Mutating a minibinder against a Photorhabdus plasmid stabilization protein

A lone tyrosine provides the only aromatic ring in this site on the target, a plasmid stabilization system protein from Photorhabdus. Around it lie helices bearing hydrophobic and acidic side chains, and a loop with accessible backbone. The starting design, a 72-residue minibinder, meets this surface mainly with its second and third helices. Every structure and every effect on binding described here is computed, not measured.

Target sequence: MIYKVQVAETAYQTLSIIEDYKVYTMGLEAAQNLVDDLLIESSRLIGENPLAYGYSSMLLDKGIQFHQWFSKDRQFRAIYDVVGGEIQILAYASTNQDLITLLYQLLIIH

Starting binder sequence: MSEYAEKVLIDILENPEKKVPLNFLYKQIKRAEKLKGKDSKVYKSLIRIFANNHDVTDEEAEMIVELYKELN

Computed backbone of the complex, before any changes:
Amino acid sequence: MIYKVQVAETAYQTLSIIEDYKVYTMGLEAAQNLVDDLLIESSRLIGENPLAYGYSSMLLDKGIQFHQWFSKDRQFRAIYDVVGGEIQILAYASTNQDLITLLYQLLIIH
Amino acid sequence: MSEYAEKVLIDILENPEKKVPLNFLYKQIKRAEKLKGKDSKVYKSLIRIFANNHDVTDEEAEMIVELYKELN
Repeated sequence: MIYKVQVAETAYQTLSIIEDYKVYTMGLEAAQNLVDDLLIESSRLIGENPLAYGYSSMLLDKGIQFHQWFSKDRQFRAIYDVVGGEIQILAYASTNQDLITLLYQLLIIH
Repeated sequence: MSEYAEKVLIDILENPEKKVPLNFLYKQIKRAEKLKGKDSKVYKSLIRIFANNHDVTDEEAEMIVELYKELN
């Protein structure tokens, strides 16, 4: 069964940020392909099995139970929540990015 | 159907937070249409994502995208 995946406004904001800085290193077309692939593949794979991907240990240490999905090349991750069988992708980030700071800046956590 | 699609678009445009997803997906959908066509997996996947975000059908999502094109 494929579950419905909601992609939050904050997630689209982070995809735009990724696209913008990747333009400088890989060009516009490649950056757009990257963010397309992130959005499409995360939505598909998370929707197929939302419990297949574990929690972020960093967020767990703060008492926050968000899942993380890694891109195929492991350069990026999608941070998502599952509440009552509903799935919401909250943010995309590079694998090495400080998730706590990002989620505070997006007002996802307090 | 066209009337509902217009209503949904107006609702999005009246809510600034909803404009960010609309603008992002519009750009990517129109790019996919131009480069790969409406029968492509990429285009259909993006339309499905749009439809899920706004709780509409794929057909309604396509109508909304085309209506937004007329405004730009």

Each variant mutates the best design so far, which at first is the starting binder.

1. S45V replaces Ser45, a small residue in the binder's third helix that rests against target Ile40. The calculation strongly disfavors this variant, and serine stays. No reliable bound arrangement emerges, so there are no new contacts to inspect. Valine may simply be too bulky for the space beside Ile40.

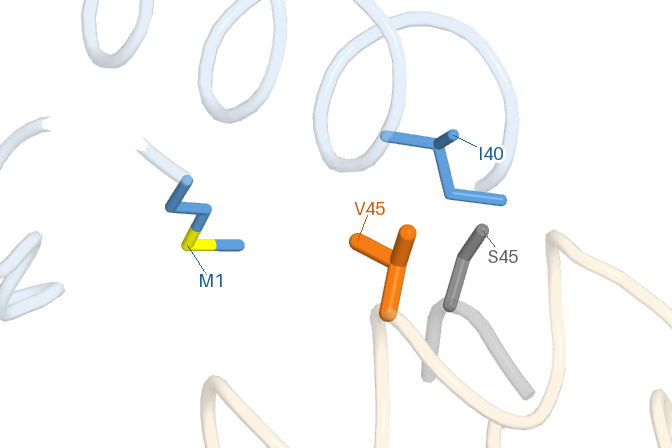
S45V near target Met1 and Ile40, with the old side chain in gray, the new one in orange and target residues in blue. The close-ups each come from a single predicted structure, whose polar contacts are dashed; some don't hold up in repeat predictions, and the text doesn't count them.

2. I49F puts a ring in place of Ile49, which lies in the third helix against target Leu39, Ile40 and Ser43. It too is strongly disfavored. Phenylalanine keeps those partners and reaches target Val7, but contacts elsewhere with target Lys4, Glu9 and Glu29 disappear. Making room for the ring probably shifts the binder.

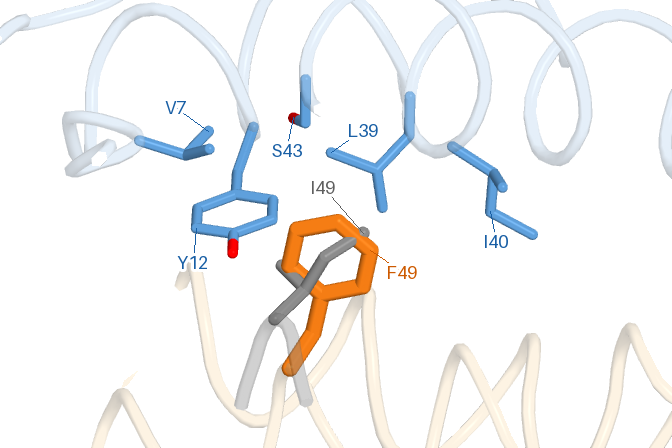
I49F with target Val7, Tyr12, Leu39, Ile40 and Ser43.

3. V42K+N53D changes two third-helix residues: Val42 only grazes target Asp36 and Ile40, while Asn53 leans on target Tyr12 and hydrogen-bonds to it and to the backbone of target Val7. The pair is favored by the calculation and gives the new best design so far. Lys42 forms a salt bridge with Asp36, and Asp53 preserves the asparagine's contacts. The added charge pair is a plausible cause, though neither mutation is tested alone.

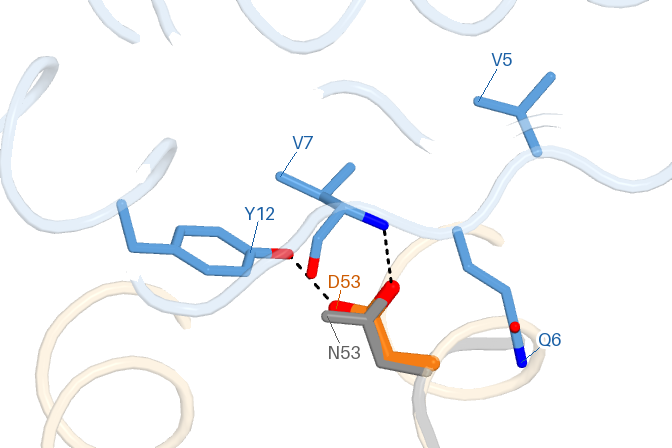
N53D with target Val5, Gln6, Val7 and Tyr12.

4. K27I, in the second helix, replaces a lysine that forms a salt bridge with target Glu19. The variant is heavily disfavored, so Lys27 remains. Isoleucine finds no lasting partner, and binder Gln28 loses its hydrogen bond to the backbone of target Gln32. Positive charge near Glu19 appears to matter.

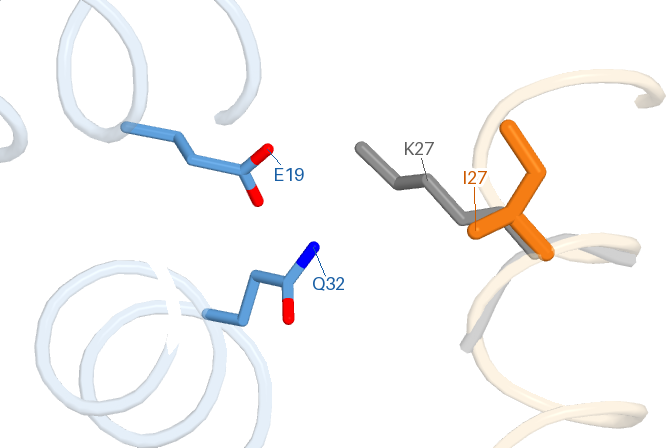
K27I with target Glu19 and Gln32.

5. D53A trims the aspartate that hydrogen-bonds to target Tyr12 and the Val7 backbone. The calculation disfavors it. Alanine merely brushes target Gln6, and other contacts rearrange. A methyl group cannot form the aspartate's hydrogen bonds, which likely accounts for the cost.

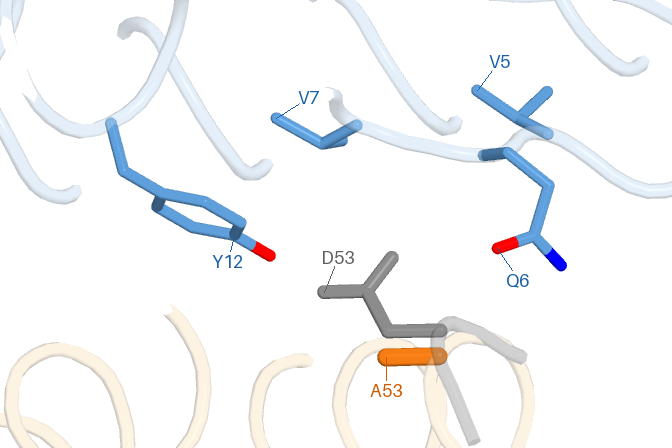
D53A with target Val5, Gln6, Val7 and Tyr12.

6. D55H alters the binder loop residue that pairs its negative charge with target Lys4. This change is also disfavored. Histidine hydrogen-bonds to target Lys4 and Gln6, but a mostly neutral ring is presumably a poorer partner for lysine than a carboxylate, and Asp55 is retained.

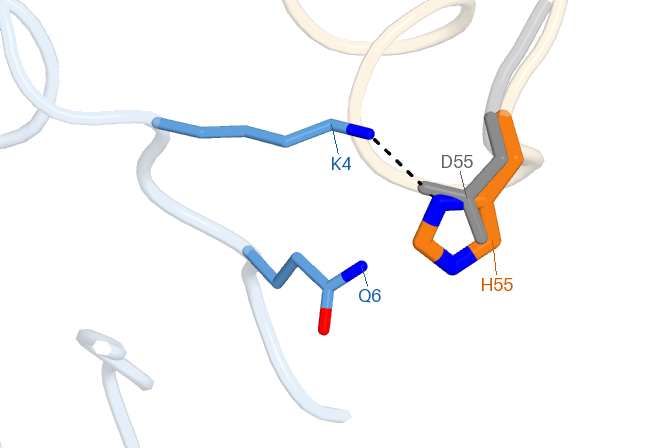
D55H with target Lys4 and Gln6.

7. K27H+S45M replaces both the lysine paired with target Glu19 and the serine beside target Ile40. The calculation strongly disfavors the combination and cannot place the binder with any certainty. Lost charge at position 27 or added bulk at position 45 could be responsible, and this variant cannot separate them.

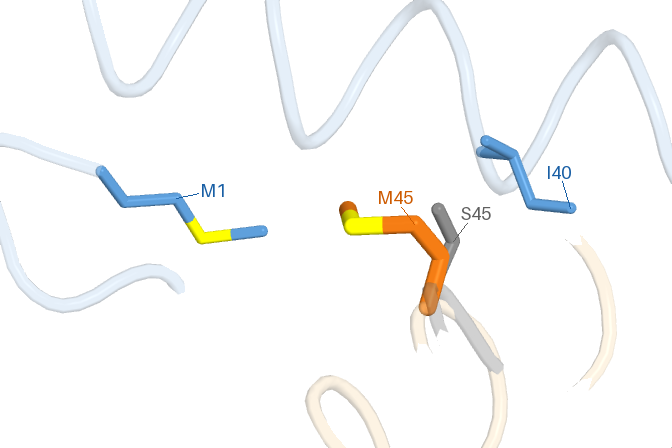
S45M with target Met1 and Ile40.

8. S45R exchanges the serine touching target Ile40 for a long, positive side chain. It is disfavored by a wide margin. Arginine still touches Ile40 but also meets target Arg44, bringing like charges together, while binder Gln28 loses its bond to the target backbone. Repulsion may contribute, although the result with uncharged valine suggests that size is the shared problem.

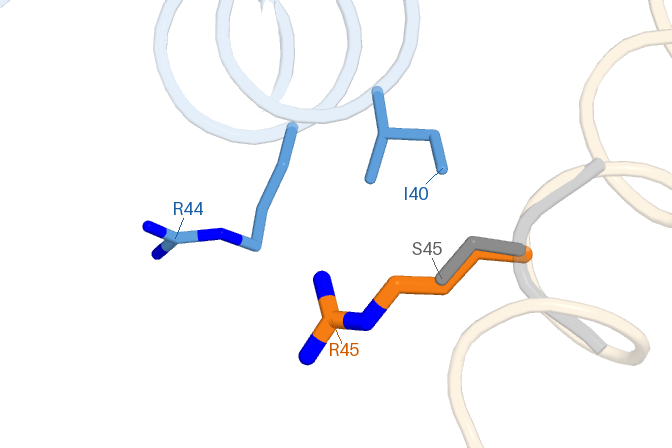
S45R with target Ile40 and Arg44.

9. R31T+K42R changes two residues that form salt bridges with target Asp36; Arg31, in the second helix, also hydrogen-bonds to target Gln32 and Asn33. The pair is disfavored, and neither mutation is kept. Arg42 bridges to target Asp36 and Asp37, whereas Thr31 hardly reaches Gln32. The loss of Arg31's network may outweigh anything gained at position 42.

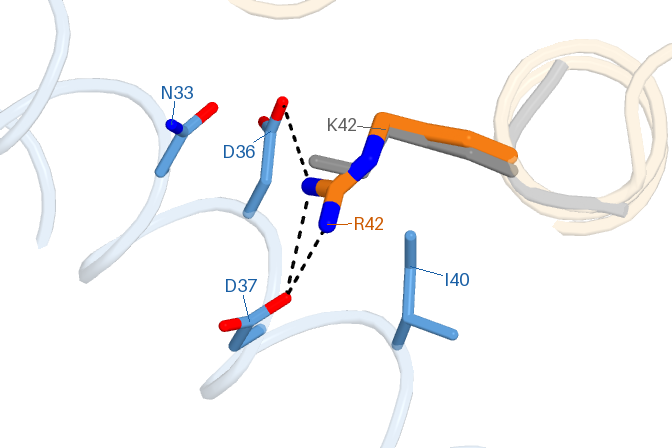
K42R with target Asn33, Asp36, Asp37 and Ile40.

10. L25M+D53L alters two neighbors of target Tyr12: Leu25 touches it from the second helix, and Asp53 hydrogen-bonds to it and to target Val7. Strongly disfavored by the calculation, this variant yields no dependable model of the complex. Leucine cannot supply the aspartate's hydrogen bonds, but the methionine may share the blame.

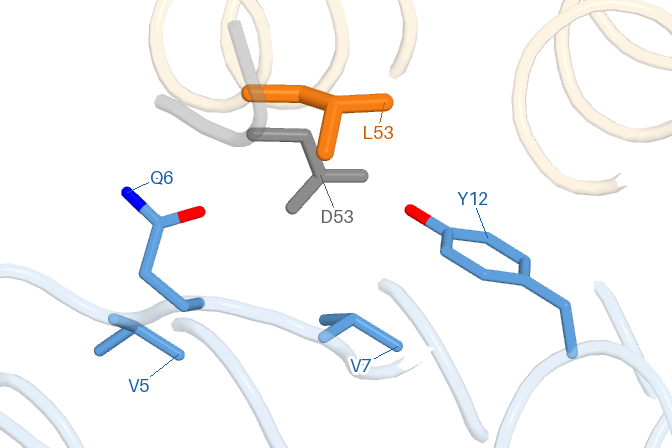
D53L with target Val5, Gln6, Val7 and Tyr12.

11. D53Y places an aromatic side chain where aspartate bonds to target Tyr12 and the Val7 backbone. The calculation disfavors it sharply. The new tyrosine lies against both residues but hydrogen-bonds to neither. Its hydroxyl probably sits too far out to do the work of a short polar group.

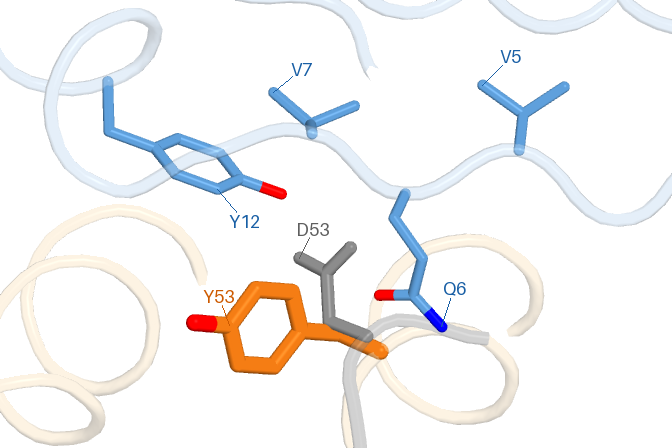
D53Y with target Val5, Gln6, Val7 and Tyr12.

12. E17H+S45V mutates Glu17, a second-helix residue now only skimming target Glu9, together with the serine against target Ile40. This combination is strongly disfavored. His17 stays marginal, Val45 touches Ile40, as does binder Lys42, and binder Gln28 loses its bond to the target backbone. Since S45V alone is strongly disfavored in the starting design, valine is the likelier cause.

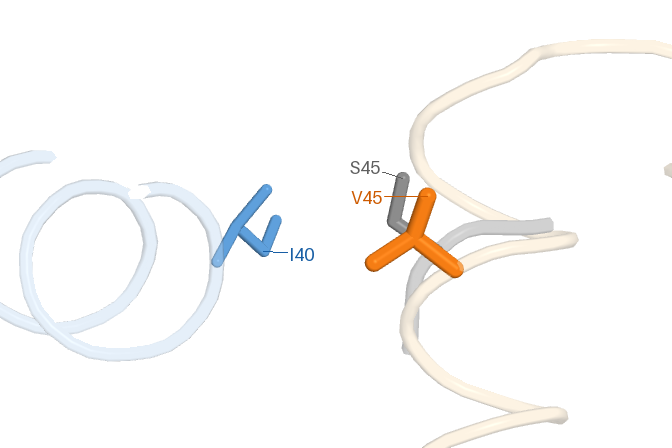
S45V with target Ile40.

13. P21S replaces a second-helix proline that sits against target Glu9 and Tyr12. The calculation favors it, and Ser21 joins Lys42 and Asp53 in the best design so far. Serine keeps the Tyr12 contact and adds hydrogen bonding to Glu9, partly through backbone, while binder Val20 reaches target Tyr12 and Gln13. Unlike proline, serine offers a backbone NH and a hydroxyl, and it may also let the helix settle more comfortably.

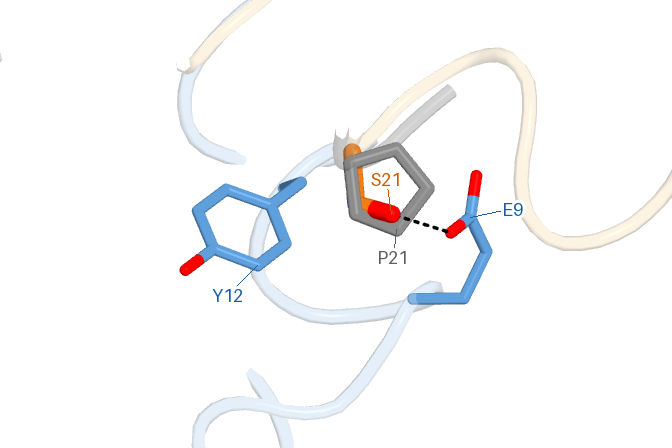
P21S with target Glu9 and Tyr12.

14. Q28R changes the second-helix glutamine that hydrogen-bonds to target Asp36 and the Gln32 backbone. The variant is favored and becomes the best design so far. Arginine retains the backbone bond, forms salt bridges with target Glu19 and Asp36, and lies against target Val35. Its reach and charge seem to suit the space between these acids, even though binder Ser21 loses its hydrogen bonds to target Glu9 and binder Glu17 comes close to that like charge.

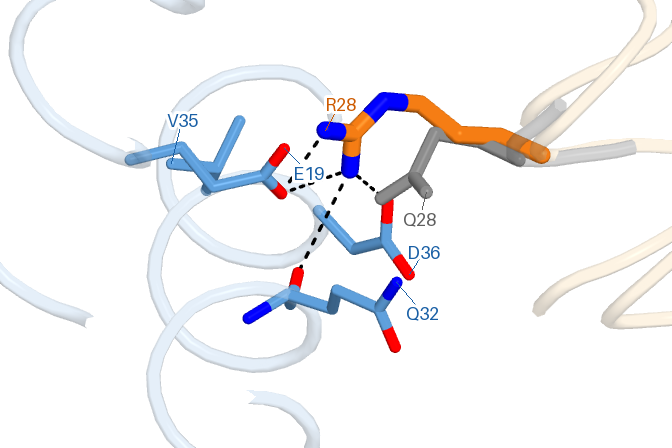
Q28R with target Glu19, Gln32, Val35 and Asp36.

15. L25F enlarges the second-helix leucine that touches target Tyr12. The calculation strongly disfavors the change, leaving Leu25 in place. Phe25 keeps that contact, both it and binder Phe24 reach target Leu39, and binder Asp55 loses a hydrogen bond to target Gln6. Crowding is possible, but the contacts do not explain so large a drop.

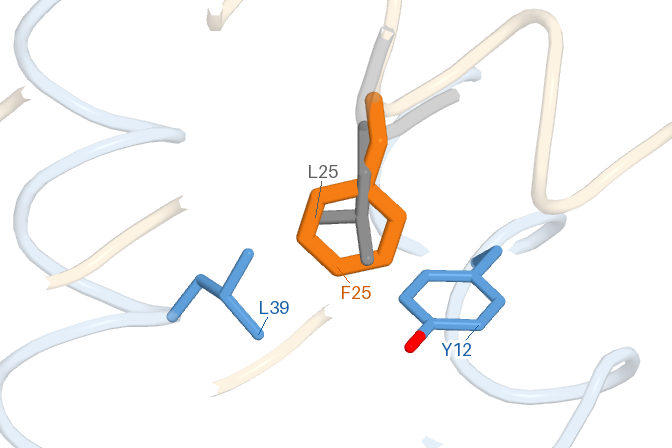
L25F with target Tyr12 and Leu39.

16. D53M substitutes a flexible, nonpolar side chain for the aspartate bonded to target Tyr12 and Val7. It is disfavored, although binder Ser21 regains its bonds to target Glu9. Methionine touches Tyr12 without hydrogen bonding. As with alanine and tyrosine, the missing polar bonds are the likely cost.

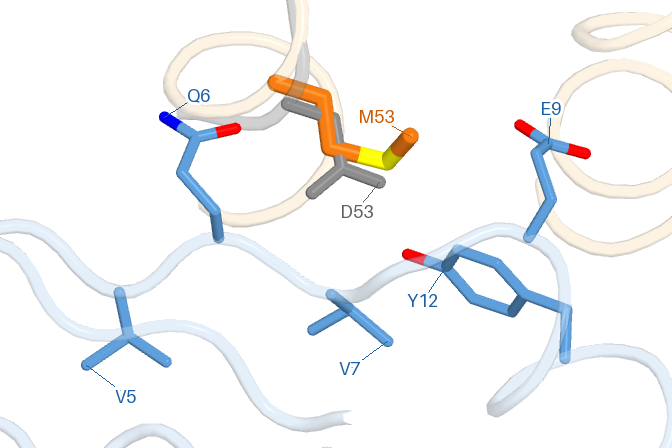
D53M with target Val5, Gln6, Val7, Glu9 and Tyr12.

17. N52W replaces a third-helix asparagine that touches target Lys4 and makes a backbone hydrogen bond to target Gln6. The calculation rates the variant about equal, so Asn52 stays. Tryptophan keeps the backbone bond and spreads over target Ile2, Tyr3, Lys4 and Val5, while binder Asp55 loses its bond to Gln6. Covering more of this edge apparently brings no net benefit.

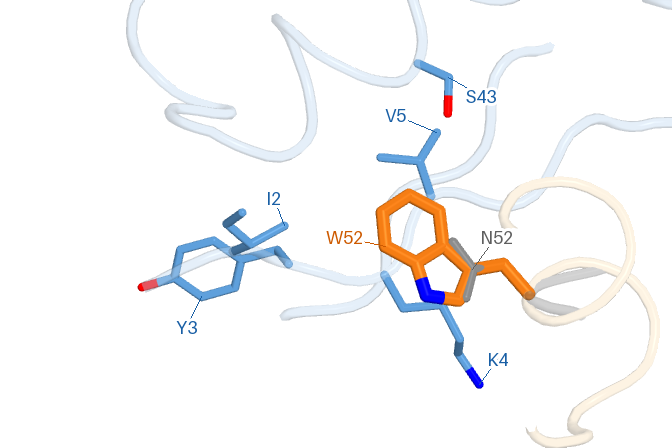
N52W with target Ile2, Tyr3, Lys4, Val5 and Ser43.

The best design overall is variant 14, which carries P21S+Q28R+V42K+N53D. The calculation strongly favors it over the starting binder and models its interface with confidence.

Final binder sequence: MSEYAEKVLIDILENPEKKVSLNFLYKRIKRAEKLKGKDSKKYKSLIRIFANDHDVTDEEAEMIVELYKELN

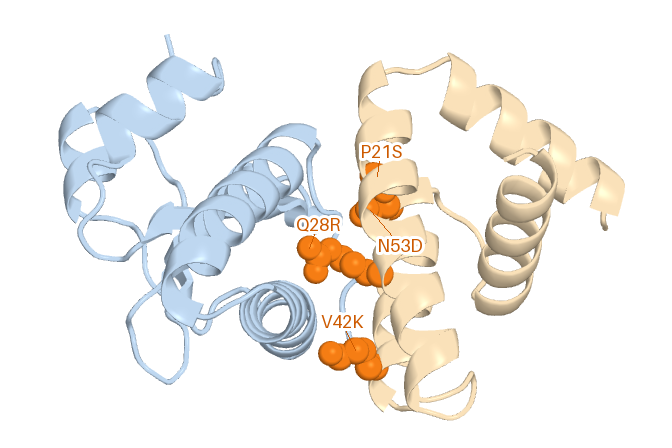
The whole final complex, with the target in pale blue, the binder in pale orange and the side chains that differ from the start as orange spheres.

Against this target, the predictions favor positive side chains facing its Glu19 and Asp36, supplied by binder Arg28, Arg31 and Lys42. Binder Lys27 pairs with Glu19 in earlier designs, but Arg28 holds that role in the final model. At binder position 53 they favor a short polar residue that can hydrogen-bond to both target Tyr12 and the Val7 backbone. They also prefer aspartate to histidine at binder position 55, opposite target Lys4, and serine to proline at binder position 21.

The modelled hydrophobic contact comes from binder Phe24 and Leu25 around target Tyr12, and from binder Leu46 and Ile49 around target Ile40. Here the predictions favor keeping binder positions 25 and 49 aliphatic and position 45 small. They weigh against adding bulk at those positions, placing positive charge beside target Arg44, and trading the hydrogen bonds of binder Asp53 for nonpolar contact.